The target is a BON domain-containing protein from Paraburkholderia: MKNRYIPLLFALLAAQTLLSTTPTFAQPQAPQGASLPSLRDLKHPSPEDKQLIKAVRRKLSRTAGLNPSSVSVLAHNGIIVLTGTVPTQDEIGLATSAASQVPGVTSVIDKLTIRAPI

The starting design is an 88-residue minibinder: SSMTLKEALKEALEILKNDGVEAFKEYMKKVEDNIQDIELDSMDALKLFVVLLTFVQYIEKYKDDPEAIEEAKKQILKELDEFFKENS

Here is the predicted structure of the unmutated complex.
């Protein structure tokens, strides 16, 4: 099973524990809808999401052994989705590992498939 | 022969409506763990999947604030209902 980056979502849950140790009078009130996008918001990536896409694509381009020409990148709030194809199974691991190393990435969702060259 | 992402999201909707936020969270983690076995049948479904993962993060972050979770649940149910009305 190729789920090695799912712990990144659980690592964010652990950071929530650190917040509970701060002595603050701030009532735990959710930000007014700021962290929950609608589907319509995802149709138009934010400037921050666009910058993260660029950073991920640059990292993929610089990763030895990886041909990213058929890889597409979706980003939202530190969640990266990789779609499209790579020639080999090893490149799936290279792509997901490279994306996870980019500052600001908290989770990588792997929807890559293999399209071997003929 | 495999489940599609739209089918997984429809099941997530029914679980959120009928079984509550903890059952929804457990189901979403199962979908995420098996995402490679789920057929991508729509880019909008993939984007909605990201919205639902953000909601899972929200449930964990604000578990001590059940009113905030209930407000977020209402928004998520609206997003899911609108998606399936447009795509069914």
């Amino acid at each position: 099973m190729k789920n090695r980056y799912i712990p990144l979502l659980f690592a964010l849950l652990a950071a929530q524990t650190l917040l509970s140790t701060t002595p603050t009078f701030a009532q735990p009130q959710a930000p007014q809808g700021a962290s929950l996008p609608s589907l319509r918001d995802l149709k138009h990536p934010s400037p921050e999401d666009k910058q993260l896409i660029k950073a991920v694509r640059r990292k993929l381009s610089r990763t030895a052994g990886l041909n990213p020409s058929s890889v597409s990148v979706l980003a939202h709030n530190g969640i990266i989705v990789l779609t499209g194809t790579v020639p080999t199974q090893d490149e799936i691991g290279l792509a997901t590992s490279a994306a996870s190393q980019v500052p600001g990435v908290t989770s990588v969702i792997d929807k890559l498939t293999i399209r071997a060259p003929i | 022969s495999s489940m599609t992402l739209k089918e997984a999201l429809k099941e997530a909707l029914e679980i959120l409506k009928n079984d509550g936020v903890e059952a929804f969270k457990e189901y979403m983690k199962k979908v995420e763990d098996n995402i490679q076995d789920i057929e991508l049948d729509s880019m909008d479904a993939l984007k909605l999947f990201v919205v639902l993962l953000t909601f899972v993060q929200y449930i964990e972050k604000y578990k001590d604030d059940p009113e905030a979770i209930e407000e977020a649940k209402k928004q998520i149910l609206k997003e899911l209902d609108e998606f399936f009305k447009e795509n069914s």

The site combines strands, carrying the target's L74, I79, V81, I109 and D110, with a loop and helix running from A30 to L42. Binder helix 2 meets the strands, helix 4 meets the loop and helix, and helix 3 spans both regions. All structures and outcomes here are computed by a prediction model rather than measured, and real binding may differ.

## Candidate 1

Binder Q36, in helix 2, hydrogen-bonds to the target's D110 side chain and the backbone of D110 and L112. What follows from Q to D at position 36?

The candidate ranks far worse than the starting baseline, and no reliable binding pose emerges. Aspartate is shorter, lacks glutamine's hydrogen-bond donor and probably repels D110.

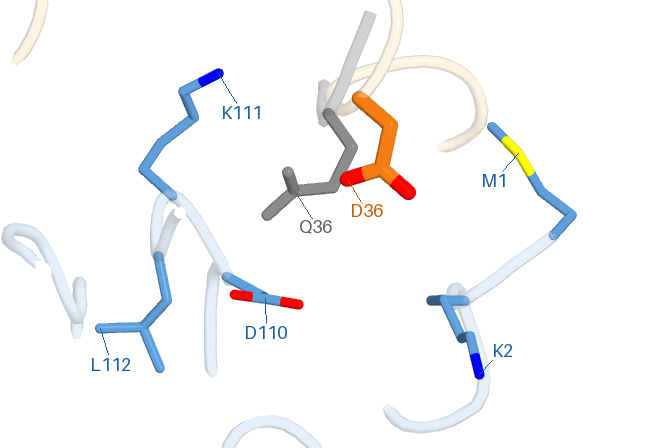
Q to D at position 36 on the earlier pose, near target D110, K111 and L112, with the old side chain gray, the new orange and the target blue. Each close-up shows one of several predicted models, with close polar atoms joined by dashes; the text counts only contacts that most of the models share.

## Candidate 2

Binder L46, in helix 3, rests against target V81. What if L to D at position 46 accompanies Q to Y at position 36, the partner of target D110?

The pair is predicted to impair binding severely, leaving the binder's placement uncertain. Either a charge beside V81 or the loss of glutamine's hydrogen bonds could be responsible.

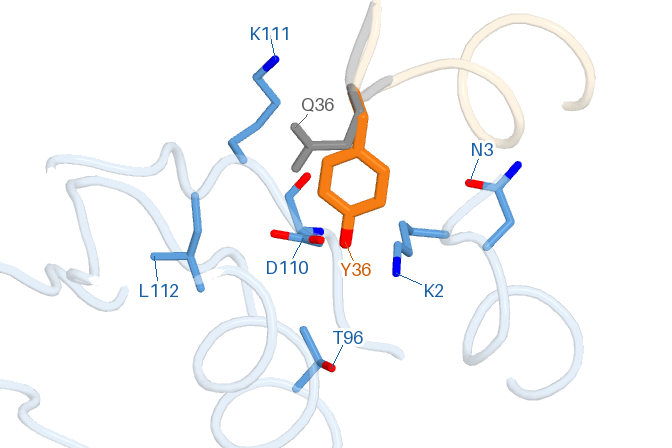
Q to Y at position 36 on the earlier pose, near target D110, K111 and L112.

## Candidate 3

Binder F83, in helix 4, only grazes target L39. Does F to Y at position 83 matter?

The ranking is essentially unchanged, and the baseline stays. Tyrosine also just brushes L39, suggesting its hydroxyl adds little. Elsewhere, binder Q57 gains hydrogen bonds to target T106 and the N77 backbone, without evident benefit.

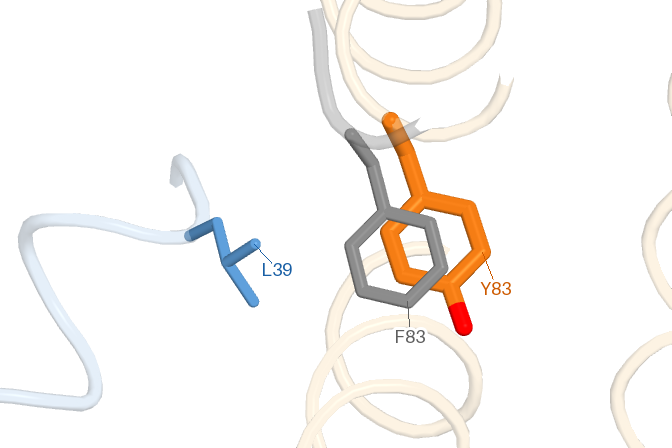
F to Y at position 83, beside target L39.

## Candidate 4

Binder L52 has no consistent target contact, while E79 touches target S38 and hydrogen-bonds to the L39 backbone. How do L to G at position 52 and E to K at position 79 fare?

Together they are computed to be highly unfavorable, with no dependable pose. Glycine may destabilize helix 3, or lysine may disrupt helix 4's contact with L39.

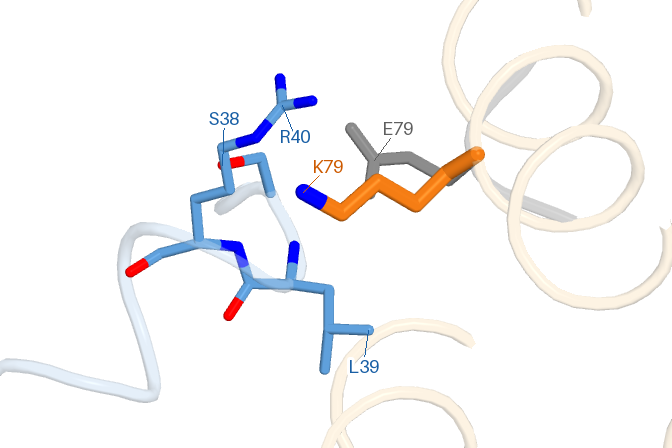
E to K at position 79 on the earlier pose, near target S38, L39 and R40.

## Candidate 5

Binder I35, in helix 2, lies against target I109 and K111, and its backbone hydrogen-bonds to K111. What comes of I to Q at position 35 with L to V at position 46, beside target V81?

This candidate ranks worse. The pose shifts: Q35 bonds to the target backbone at V108 and D110, and V46 still touches V81, but binder Q36 loses its bonds to D110 and E32 leaves I109. The new polar contacts apparently fail to compensate.

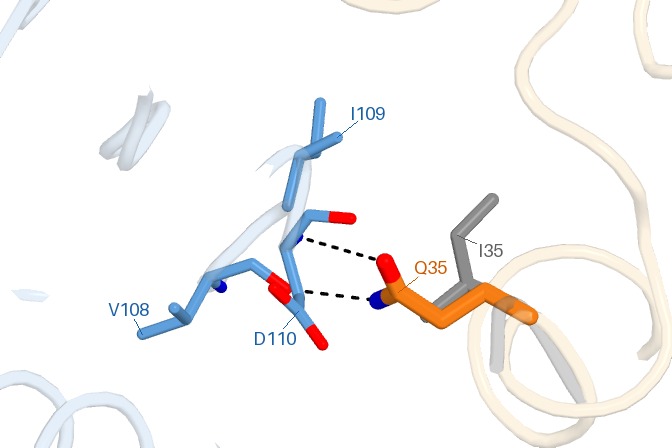
I to Q at position 35, with the old binder overlaid on the new pose, near target V108, I109 and D110.

## Candidate 6

Binder K47, in helix 3, lies against target L42 and L74. What does K to L at position 47 do?

It is predicted to improve binding greatly and becomes the baseline. Leucine keeps both contacts and adds target L39 and K43, while binder Q57 gains a bond to the N77 backbone. This leucine-rich patch probably suits a nonpolar side chain better than a charged one.

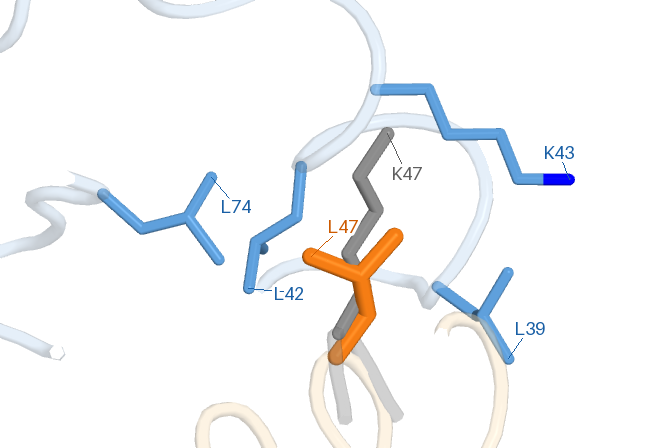
K to L at position 47, among target L39, L42, K43 and L74.

## Candidate 7

Binder E32, in helix 2, touches target I109 and now hydrogen-bonds to S107. How does E to K at position 32 compare?

The replacement is computed to be unfavorable. Lysine keeps both contacts, so local interactions do not explain the result, although binder Q57 loses its bond to target N77.

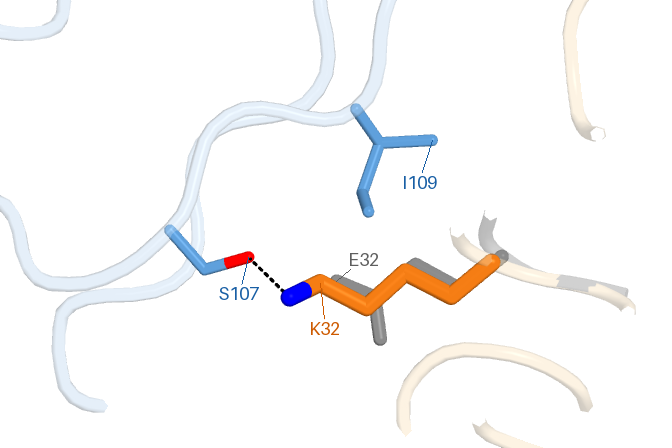
E to K at position 32, beside target S107 and I109.

## Candidate 8

Binder Q57, in helix 3, bonds to the target's N77 backbone and touches I79. What happens with Q to V at position 57?

It ranks far worse, and the binder cannot be placed reliably. Valine's side chain cannot hydrogen-bond and is less suited to helices, and either may contribute.

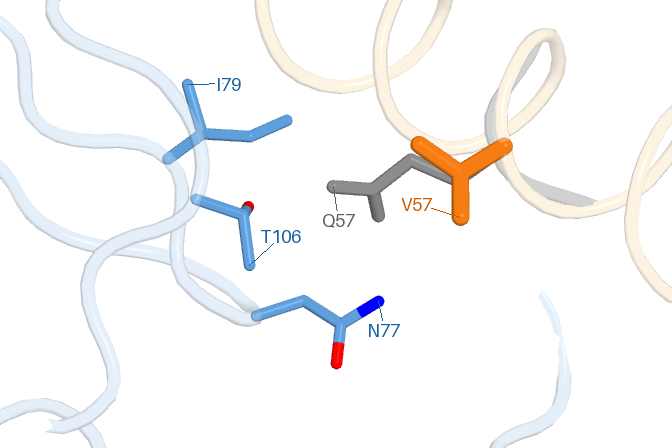
Q to V at position 57 on the earlier pose, near target N77, I79 and T106.

## Candidate 9

Binder Q36 bonds to target D110, and binder L46 touches V81. What about Q to H at position 36 with L to W at position 46?

The combination is predicted to impair binding greatly. The binder shifts, H36 only skims the target, W46 meets target K111, and binder E32 and I35 leave I109. The rings may fit poorly against the strands.

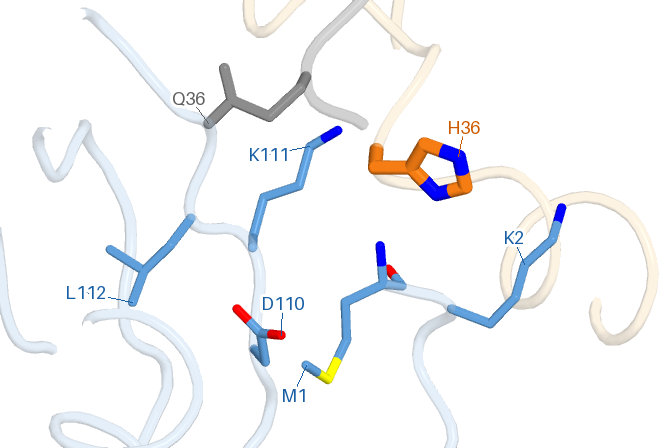
Q to H at position 36, near target D110, K111 and L112.

## Candidate 10

Binder K61 has no lasting target contact, and Y62, also in helix 3, rests on target P31. How do K to W at position 61 and Y to L at position 62 perform?

They rank far worse. W61 reaches target P28, Q29 and A30, but L62 makes no stable contact, binder L53 leaves I79, and Q57 loses its N77 bond. The added loop contacts seem not to offset these losses.

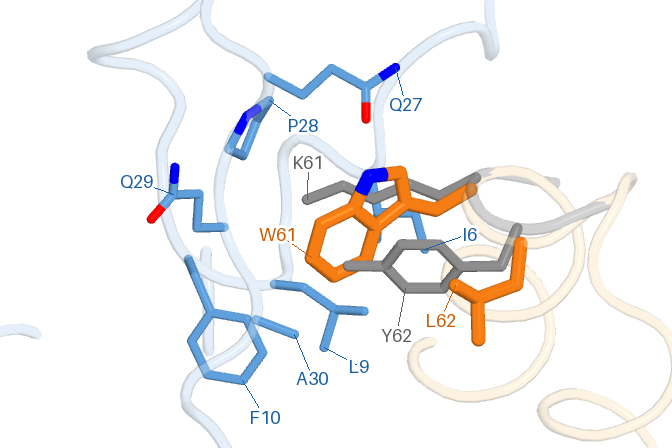
K to W at position 61 and Y to L at position 62, with the old binder overlaid on the new pose, near target P28, Q29 and A30.

## Candidate 11

The backbone of binder I38, in a loop, hydrogen-bonds to target K111. What results from I to W at position 38 plus L to N at position 46, beside target V81?

The result is computed to be strongly unfavorable, with no trustworthy pose. Tryptophan may crowd the loop, and polar asparagine may suit V81 poorly.

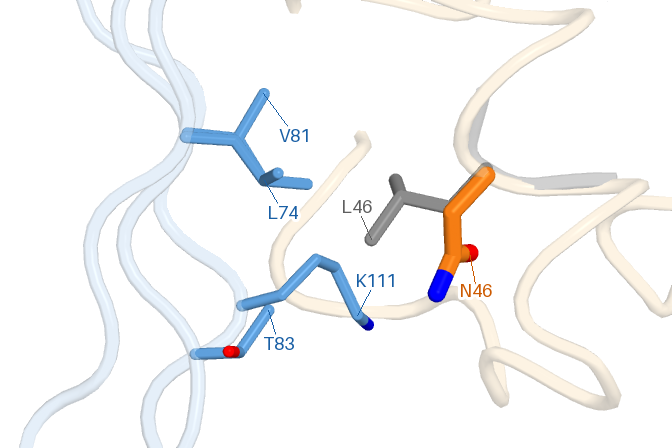
L to N at position 46 on the earlier pose, near target L74, V81, T83 and K111.

## Candidate 12

Binder Q75, in helix 4, lightly brushes target L36. What is the effect of Q to E at position 75?

The candidate ranks worse. Glutamate only grazes S35 and L36, so the contacts offer little explanation, though its charge may be unwelcome beside this loop.

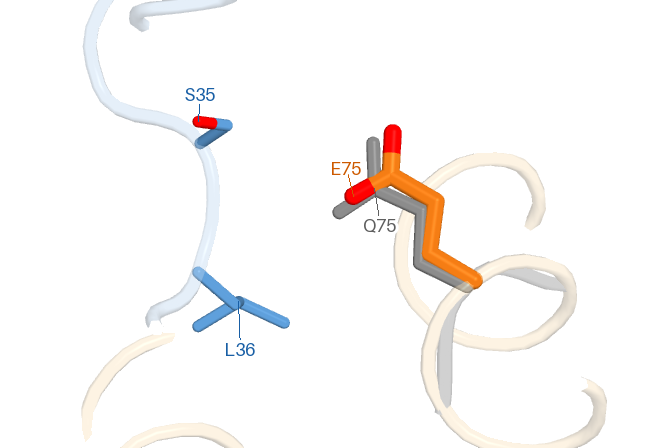
Q to E at position 75, with the old binder overlaid on the new pose, near target S35 and L36.

## Candidate 13

Binder L53 sits against target I79 and I109, while A72 in helix 4 just reaches target L36. What follows from L to P at position 53 with A to S at position 72?

These replacements are predicted to impair binding severely, and no clear pose emerges. Proline plausibly distorts helix 3, although its effect cannot be separated from serine's.

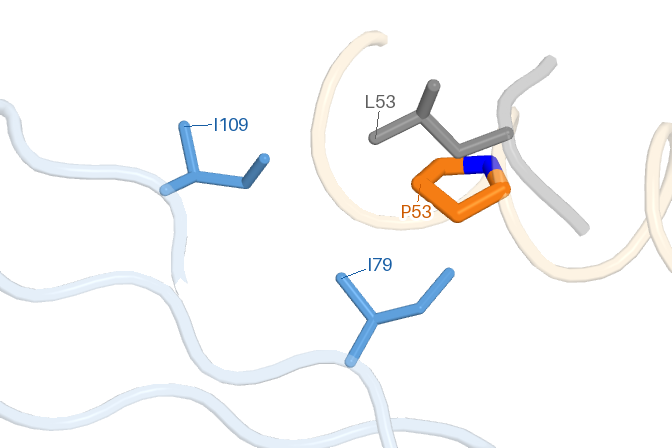
L to P at position 53 on the earlier pose, near target I79 and I109.

## Candidate 14

Binder Q36 and E79 bond to target D110 and the L39 backbone, respectively. How does Q to D at position 36 fare alongside E to K at position 79?

The pair ranks far worse and yields no convincing pose. Aspartate alone has that effect on the starting design, so it may suffice here, and lysine's share is unknown.

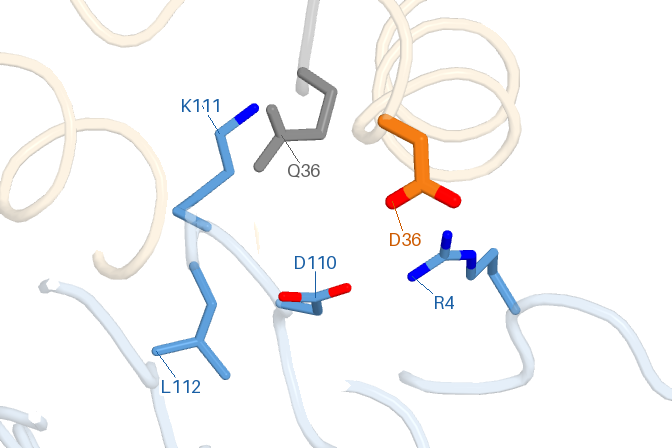
Q to D at position 36, near target R4, D110, K111 and L112.

## Candidate 15

Binder L48, in helix 3, grazes target L39, and binder E79 touches S38 and bonds to the L39 backbone. What do L to M at position 48 and E to F at position 79 bring?

They are computed to be favorable, and both join L47 in the baseline. M48 settles against L39, while F79 gives up the hydrogen bond and lies against P37 and S38. Added nonpolar contact is the likely reason, though neither replacement can be credited alone.

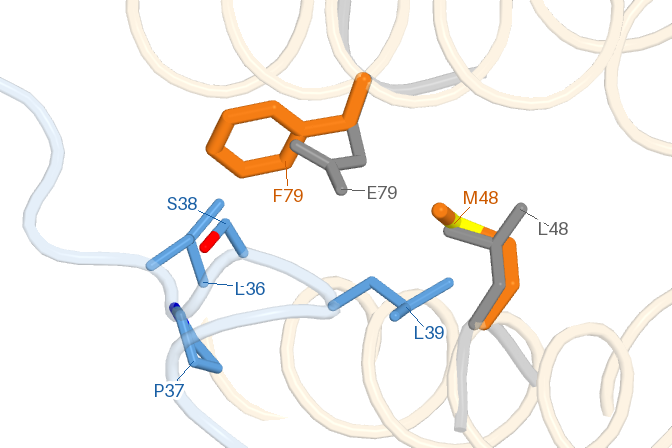
L to M at position 48 and E to F at position 79, near target L36, P37, S38 and L39.

## Candidate 16

Binder L47 touches target L39, L42, K43 and L74, and binder F79 touches P37 and S38. What happens with L to K at position 47 and F to E at position 79?

Restoring these starting residues ranks far worse. K47 keeps only L39 and L42, and E79 only S38. Binder D44 loses a salt bridge to target K43, and F83 leaves L39. This supports the inference that the region prefers nonpolar partners.

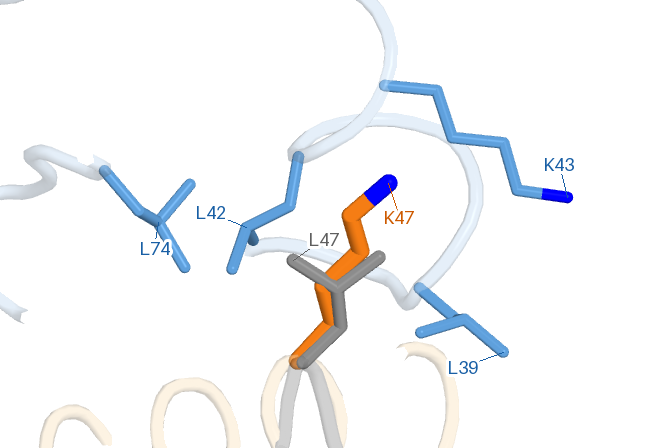
L to K at position 47, among target L39, L42, K43 and L74.

## Candidate 17

In the current baseline, binder Q75 hydrogen-bonds to the target backbone at A34 and L36. What does Q to E at position 75 do here?

It is predicted to impair binding greatly. E75 holds no stable contact, binder L47 loses target L39 and L74, and Y62 loses P31. Glutamate cannot donate hydrogen bonds to backbone carbonyls, which may explain the larger penalty now that Q75 has bonds to lose.

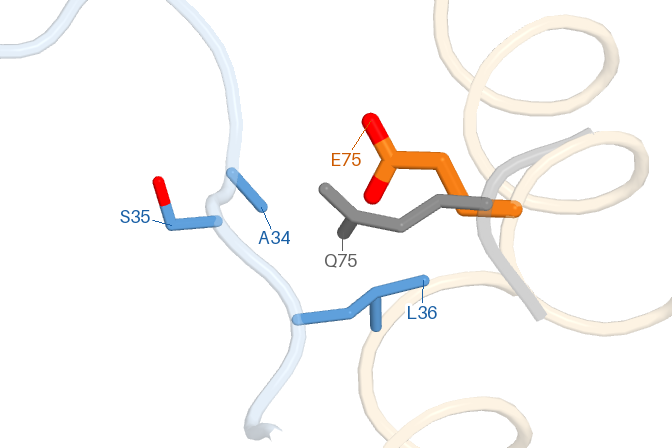
Q to E at position 75, near target A34, S35 and L36.

## What this target wants

The best design is candidate 15, which carries L47, M48 and F79 and ranks far better than the start: SSMTLKEALKEALEILKNDGVEAFKEYMKKVEDNIQDIELDSMDALLMFVVLLTFVQYIEKYKDDPEAIEEAKKQILKFLDEFFKENS

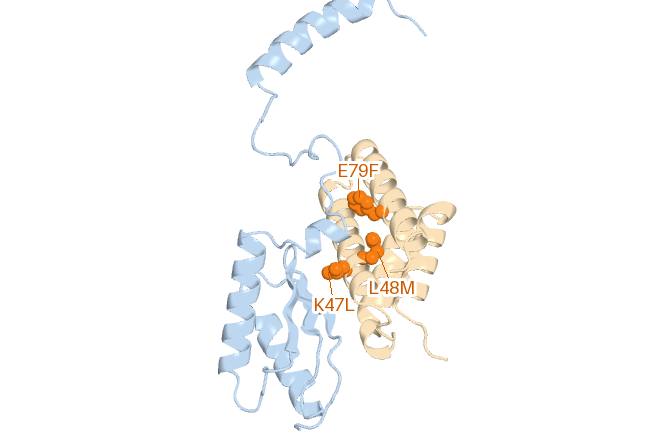
The final complex, with the target pale blue, the binder pale orange and side chains that differ from the start as orange spheres.

The predictions favor a nonpolar face on binder helix 3. The clearest evidence is for leucine at position 47, against target L39, L42 and L74. Binder L46, L53 and helix 2's I35 cover the strands around V81, I79 and I109, while M48 and F79, favored as a pair, cover target P37 to L39.

Around that face, the predictions favor glutamine at binder positions 36, 57 and 75, hydrogen-bonding to target D110, N77 and the A34 and L36 backbone, respectively. They disfavor acidic residues at 36 and 75, valine at 57, and lysine at 32 and 47. Glycine or proline within helix 3, and polar or very bulky residues at 46, also look best avoided, though that evidence comes only from paired replacements.